The target is SdhE, an FAD assembly factor from Gammaproteobacteria.

Target sequence: MNKNRLRWACRRGMLELDLILEPFVENFYETLEEADQLRFEVLLESEDQSLFMWLMKRQSPDSPDMQRIVQIIHESRPQLG

Starting nanobody, numbered sequentially along the chain: QVQLVESGGGLVQAGGSLRLSCAASGFTDGIFAMAWFRRAPGKEREFVAAILWKNGITYYADSVKGRFTISRDHAKNTVSLQMNSLRPEDTAVYYCAAYLFDDDDYYFYGMEVYWGQGTRVTVSA

This is the structural model for those sequences.
């Protein structure tokens, strides 16, 4: 997926998610290995409420692939704010 | 207790400018981001601008890009919104939001959003 389409997919209309996902795309996505980039693209297909619970409320996704990419996003937080 | 105090609202003619400020206090952890939202009469609250606290990256709603500028003052824990070229459709109550996080975790877990009481901006034709 090209970066412009990623930026569109990250704009969820829920600011909490946008503040996490948009900076991640801008600063970290291109440093990921290709498999993790694909995991992130799949993650963006999830509904906003699922993403909110996984990123902000300590719920884990069922899929190991989604667990991995959610953890990578969490580990980016110290450089964002 | 966390407190957000907005100031700077008022009445201004179209084409004019206002500067809003919001000071955050009473928190023990860190600020992840601060933002401005607005609610026009009869409408839902909408996003205006946000700034990430550490690196200063900013975000704007399309309707305000080029006219509004968000900025931060680390020493005062204050976010400001400079609003230029104001239009009647900018009339709204403007709310400050603070996204506070648990410094011990370095994750997004436990991040809480706090809201101010709002400051009224009226732009007359």
């Amino acid at each position: 997926m090209n970066k412009n389409r990623l930026r569109w997919a990250c704009r969820r209309g829920m600011l909490e998610l946008d503040l996490i996902l948009e900076p991640f795309v801008e600063n970290f996505y291109e440093t990921l290995e290709e498999a993790d980039q694909l995991r992130f693209e799949v993650l963006l297909e999830s509904e906003d409420q699922s993403l909110f619970m996984w990123l902000m409320k300590r719920q884990s996704p069922d899929s190991p692939d989604m667990q991995r990419i959610v953890q990578i996003i969490h580990e980016s937080r110290p450089q964002l704010g | 207790q966390v407190q957000l105090v907005e100031s700077g609202g008022g009445l201004v003619q179209a084409g004019g400018s206002l500067r809003l400020s919001c000071a955050a206090s009473g928190f023990t952890d860190g600020i992840f981001a601060m933002a401005w939202f607005r609610r026009a009469p009869g409408k839902e609250r909408e996003f205006v601008a946000a700034i990430l606290w550490k690196n200063g990256i900013t975000y704007y709603a399309d309707s305000v890009k080029g006219r509004f500028t968000i900025s931060r003052d680390h020493a005062k824990n204050t976010v400001s919104l400079q609003m230029n070229s104001l239009r009647p459709e900018d009339t709204a109550v403007y709310y400050c939001a603070a996204y506070l996080f648990d410094d011990d975790d370095y994750y997004f877990y436990g991040m809480e959003v706090y809201w101010g009481q709002g400051t009224r901006v009226t732009v007359s034709a």

All structures and effects on binding described here were predicted computationally rather than measured.

## Mutant 1

Phe32Tyr in CDR1, combined with Phe108Ser and Tyr109Trp in CDR3, was predicted to be neutral relative to the starting design, which remained the baseline. Phe108 had packed against target Ile20, Ile73, His74 and Arg77, whereas serine only grazed target Arg58. Tyr32 gained a hydrogen bond to the backbone of target Leu19, and Trp109 lay against target Arg58 and His74. Gains and losses may have cancelled.

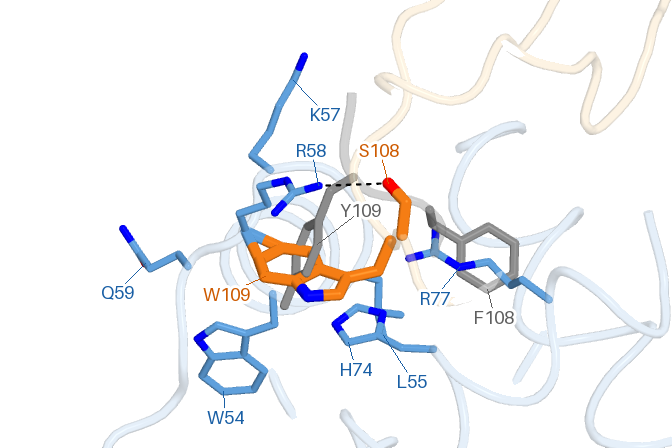
Tyr109Trp and Phe108Ser near target Arg58, His74 and Arg77, with old side chains gray, new ones orange and target residues blue. Each close-up shows one of several predicted models, with close polar atoms joined by dashes; a bond that most other predictions lack is treated as absent in the text.

## Mutant 2

Predicted affinity fell with the CDR3 mutations Tyr106Pro and Met111Phe. Tyr106 had rested on target Pro78, and Met111 on target Met56. The mutant could not be placed reliably on the target, so its contacts offered no explanation.

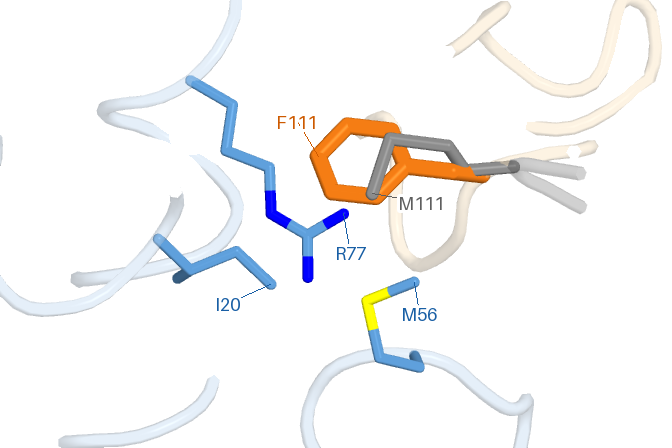
Met111Phe beside target Ile20, Met56 and Arg77.

## Mutant 3

Pairing Tyr109Trp with Gly110Asp raised predicted affinity. Trp109 lost tyrosine's hydrogen bond to target His74, but kept its packing there and against Met56, Lys57 and Arg58, and formed a backbone-to-backbone hydrogen bond with target Leu55. Where glycine had made no stable contact, Asp110 formed a salt bridge with target Arg58, taking over from binder Asp105. Both a broader ring and an acid beside a basic patch could have helped. The pair was carried forward as the new baseline.

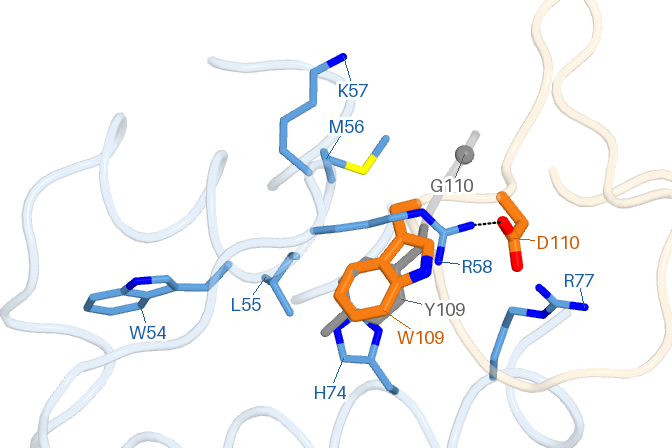
Tyr109Trp and Gly110Asp with target Leu55, Met56, Lys57, Arg58 and His74.

## Mutant 4

Asn55Val in CDR2, together with Met111Phe, was predicted to be deleterious. Asn55 had only brushed target Pro23 and Asn27, while Met111 had packed against target Met56. No dependable pose emerged, and this mutant alone could not separate the two effects.

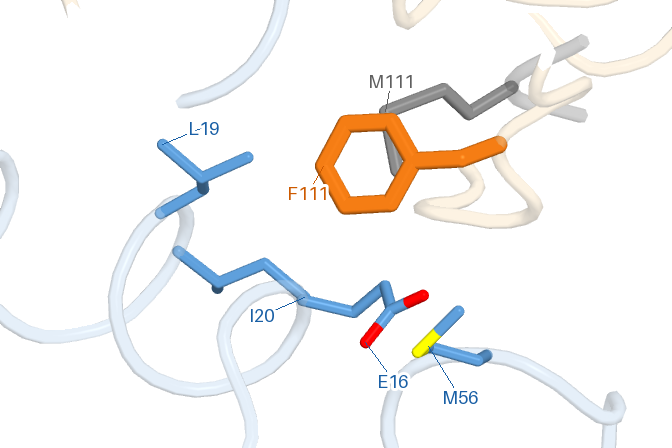
Met111Phe among target Glu16, Leu19, Ile20 and Met56.

## Mutant 5

With Tyr106Asp and Asp110Trp, predicted affinity fell. The first mutation replaced a ring lying on target Glu75 and Pro78 with an acid that the glutamate might repel. The second removed the charge that had paired with target Arg58. Either could have been costly, but the new contacts were uncertain.

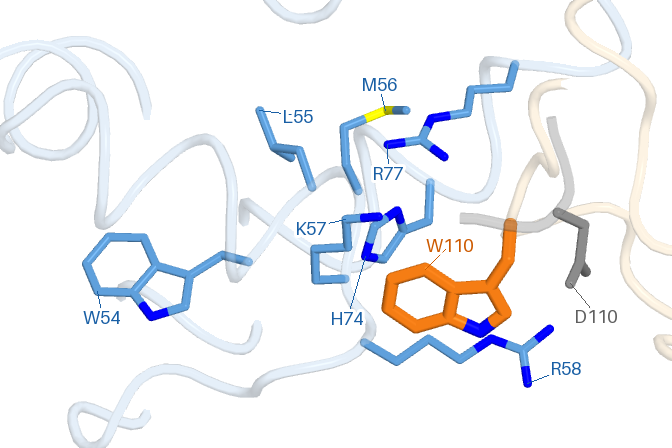
Asp110Trp near target Met56, Lys57 and Arg58.

## Mutant 6

Ala33Val in CDR1 and Tyr107Leu in CDR3 were together predicted to be strongly deleterious. Ala33 had sat against target Leu19, where a branched valine might be crowded. Tyr107 had packed against target His74 and hydrogen-bonded to target Gln71, a bond that a leucine side chain cannot make. Without a reliable pose, both explanations remained tentative.

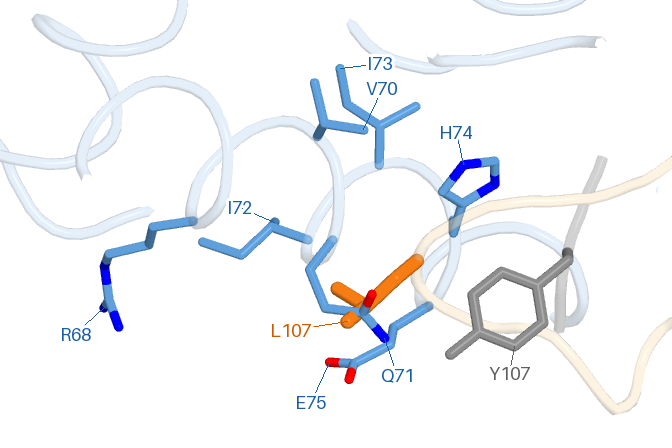
Tyr107Leu, overlaid on the baseline pose, near target Gln71, His74 and Glu75.

## Mutant 7

The triple mutation Tyr106Pro, Phe108Val and Trp109Phe lowered predicted affinity. Tyr106 had covered target Glu75 and Pro78, Phe108 had reached target Ile20 and Ile73, and Trp109 had lain along target Met56 to Arg58. All three side chains became smaller, which suggested lost packing, although the mutant's position on the target was unresolved.

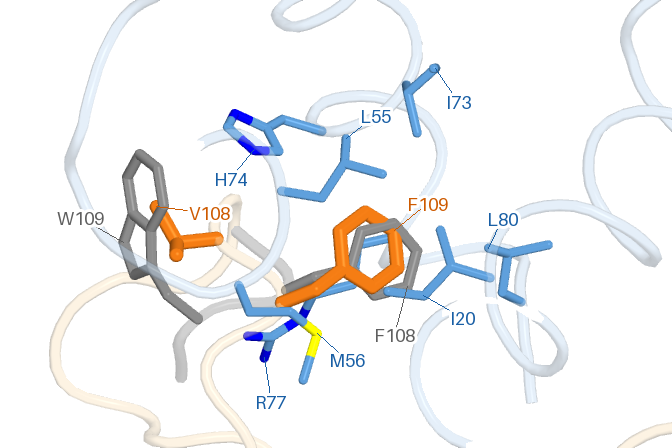
Trp109Phe and Phe108Val with target Ile20, Met56, Ile73, His74 and Arg77.

## Mutant 8

On its own, Met111Phe was predicted to be deleterious. Methionine had lain against target Met56, and with phenylalanine the complex could not be modelled with confidence. In this arrangement of CDR3, a rigid ring may have fitted less well than a flexible chain. The same mutation might therefore have contributed to the losses in mutants 2 and 4.

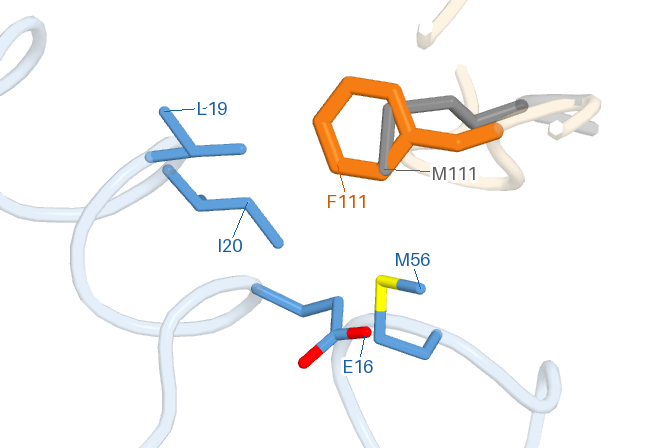
Met111Phe near target Glu16, Leu19, Ile20 and Met56.

## Mutant 9

Predicted affinity fell sharply with Tyr59Val in CDR2 and Phe101Asp in CDR3. Tyr59 had packed against target Asp18, Leu19 and Glu22, hydrogen-bonding to Glu22 and to the Asp18 backbone. Valine has neither its reach nor its hydroxyl. Phe101 had rested on target Arg77, and although aspartate could in principle pair with arginine, no trustworthy pose supported this. The loss could not be assigned to one mutation.

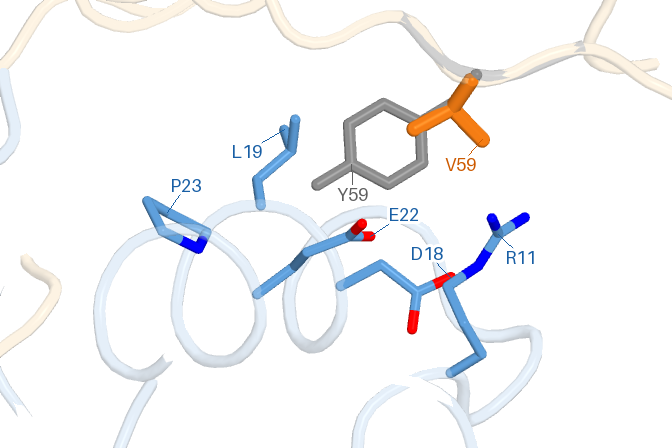
Tyr59Val, overlaid on the baseline pose, beside target Asp18, Leu19 and Glu22.

## Mutant 10

The combination of Phe32Tyr, Phe101Leu and Tyr106Pro was predicted to be beneficial and became the baseline. Tyr32 added a hydrogen bond to the backbone of target Leu19, Leu101 preserved the packing against target Arg77, and Pro106 made only glancing contact.

The pose also shifted. Trp109 now lay among target Ile20, Ile73, His74 and Arg77, the site formerly held by Phe108, which moved toward target Met56 and Arg58. Binder Met111 extended its contacts to target Glu16, Leu19 and Ile20. This repacking may explain the gain, but no single mutation could be credited.

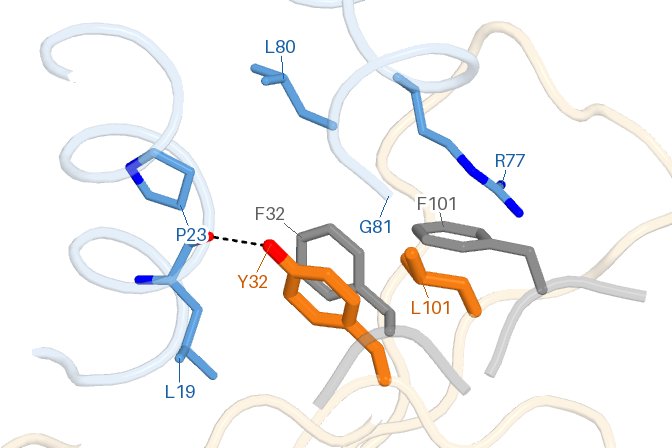
Phe32Tyr and Phe101Leu with target Leu19, Arg77 and Gly81.

## Mutant 11

Trp109His caused a steep fall in predicted affinity. Tryptophan had packed against target Ile20, Ile73, His74, Arg77, Leu80 and Gly81, and had hydrogen-bonded to the Ile73 backbone. The mutant gave no reliable pose, but the smaller, more polar histidine probably could not fill this largely nonpolar site.

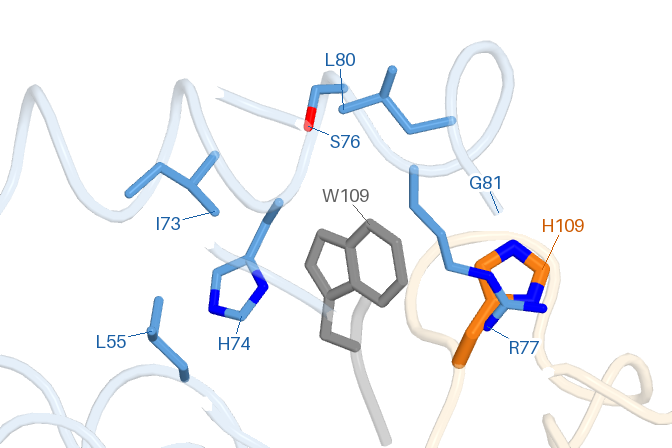
Trp109His, overlaid on the baseline pose, among target Ile73, His74, Arg77 and Leu80.

## Mutant 12

Pro106Asp and Val113Asn, both in CDR3, were predicted to be deleterious as a pair. Asp106, like proline, only skirted the target, while Asn113 turned a marginal contact with target Glu16 into a hydrogen bond. Elsewhere, binder Asp103 lost a salt bridge with target Arg77. The new bond may not have repaid the cost of stripping water from polar groups, but the contacts did not settle the cause.

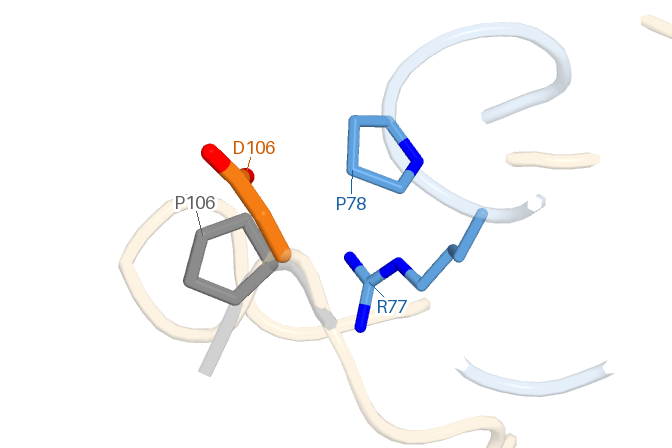
Pro106Asp beside target Arg77 and Pro78.

## Mutant 13

Repeated on the current baseline, Met111Phe left predicted affinity essentially unchanged. The ring kept methionine's contacts with target Glu16, Leu19 and Ile20 but lost Met56, while binder Pro106 and Tyr107 gained backbone hydrogen bonds to the target. The contrast with mutant 8 suggested that the shifted pose accommodated the ring more easily. Methionine was retained.

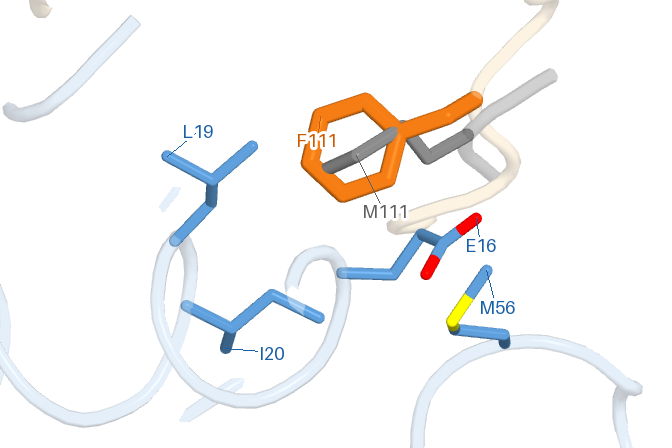
Met111Phe with target Glu16, Leu19, Ile20 and Met56.

## Mutant 14

Predicted affinity dropped markedly with the CDR3 mutations Tyr99Glu and Asp110Glu. Tyr99 had covered target Leu15, Glu16 and Leu19, so glutamate would put a charge beside two leucines and another acid. Asp110 had only grazed target Met56 and Arg58 since the shift. Tyr99Glu thus seemed the likelier cause, though it was not isolated and the mutant's pose was uncertain.

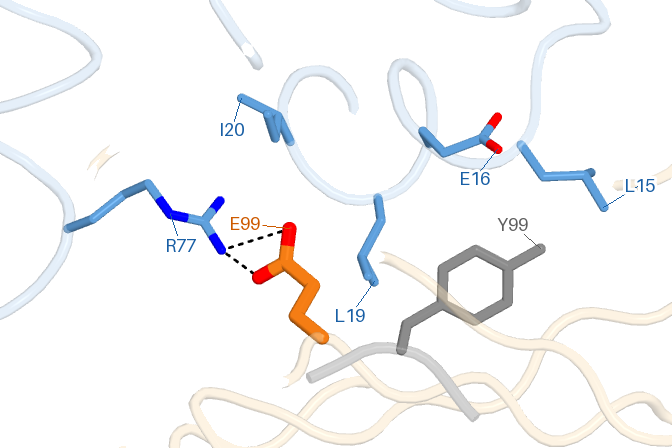
Tyr99Glu near target Leu15, Glu16 and Leu19.

## Mutant 15

Trp109Ile was predicted to be strongly deleterious. Isoleucine lacks both the broad ring that had spanned target Ile20, His74 and Leu80 and the ring NH that had bonded to the backbone of target Ile73. No credible pose was obtained, but together with mutant 11 the result suggested that neither hydrophobicity nor a small hydrogen-bonding ring was enough here.

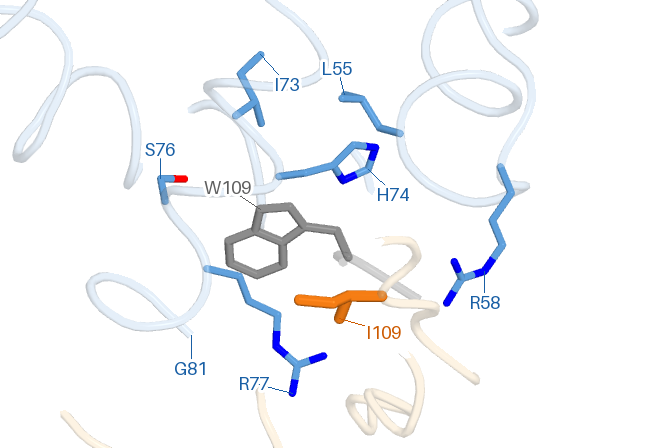
Trp109Ile, overlaid on the baseline pose, near target Ile73, His74 and Arg77.

## Mutant 16

With Phe108Ser, predicted affinity rose sharply, and this mutant became the baseline. Phenylalanine had packed against target Met56, Arg58 and His74, whereas serine scarcely reached the target. Binder Asp110, however, gained a salt bridge with target Lys57, and binder Tyr107 settled against target Glu75, although the bridge from binder Asp103 to target Arg77 was lost.

Serine's own contacts did not explain the gain; a small residue may have let its neighbours seat better. The same mutation had been part of the neutral mutant 1, in which Trp109 had not filled the site at target Ile20 and Ile73.

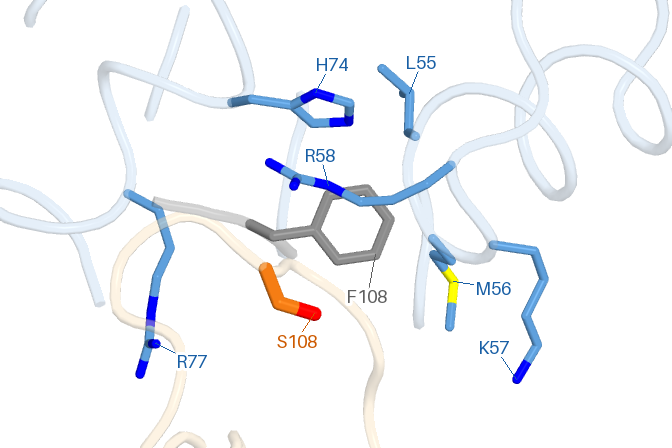
Phe108Ser with target Met56, Lys57, Arg58, His74 and Arg77.

## Mutant 17

Met111Tyr lowered predicted affinity greatly. Tyrosine kept methionine's packing against target Glu16, Ile20 and Met56 and added a hydrogen bond to the Glu16 backbone, but lost contact with target Leu19. Because phenylalanine had been tolerated on the previous baseline, burial of the hydroxyl or a tighter fit after Phe108Ser may have been responsible.

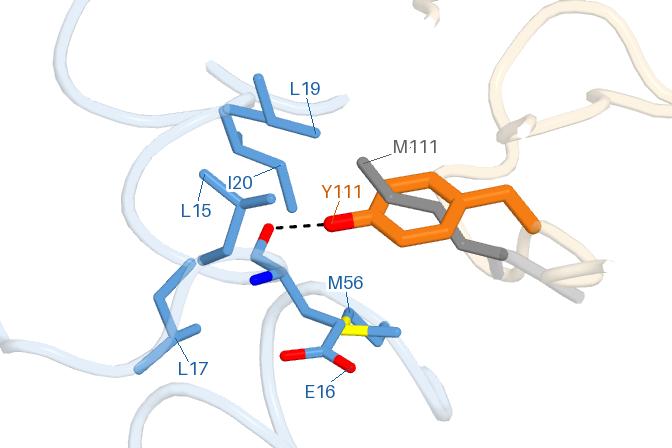
Met111Tyr among target Glu16, Leu19, Ile20 and Met56.

## The final design

Mutant 16 was the best design, with predicted affinity far above that of the starting nanobody. It carried Phe32Tyr, Phe101Leu, Tyr106Pro, Phe108Ser, Tyr109Trp and Gly110Asp.

Final sequence: QVQLVESGGGLVQAGGSLRLSCAASGFTDGIYAMAWFRRAPGKEREFVAAILWKNGITYYADSVKGRFTISRDHAKNTVSLQMNSLRPEDTAVYYCAAYLLDDDDPYSWDMEVYWGQGTRVTVSA

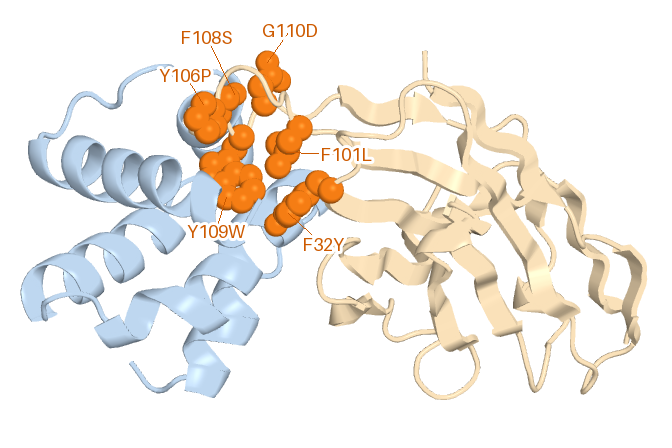
The whole final complex, with the target pale blue, the binder pale orange and side chains that differ from the start as orange spheres.

The predictions favored a binder that anchored tryptophan at position 109 among target Ile20, Ile73, His74, Arg77 and Leu80, with a hydrogen bond to the Ile73 backbone. With that anchor in place, they favored a small serine at 108, accompanied by an aspartate at 110 facing target Lys57. Flexible methionine at 111 suited the surface formed by target Leu19, Ile20 and Met56.

Target Leu15 and Leu19 formed the other main patch, covered by binder Tyr32, Ala33, Ala50, Tyr59 and Tyr99 and by framework Phe37 and Phe47. Aromatic rings and small nonpolar side chains appeared to suit it, although the evidence there came only from contacts and combined mutations.

The predictions disfavored histidine or isoleucine at binder position 109, tyrosine at 111, and combinations that removed the tyrosines at 59, 99 or 107. Phenylalanine at 111 was neutral at best. Overall, they favored keeping the target's nonpolar patches closely covered, and an added hydrogen bond did not by itself ensure higher predicted affinity.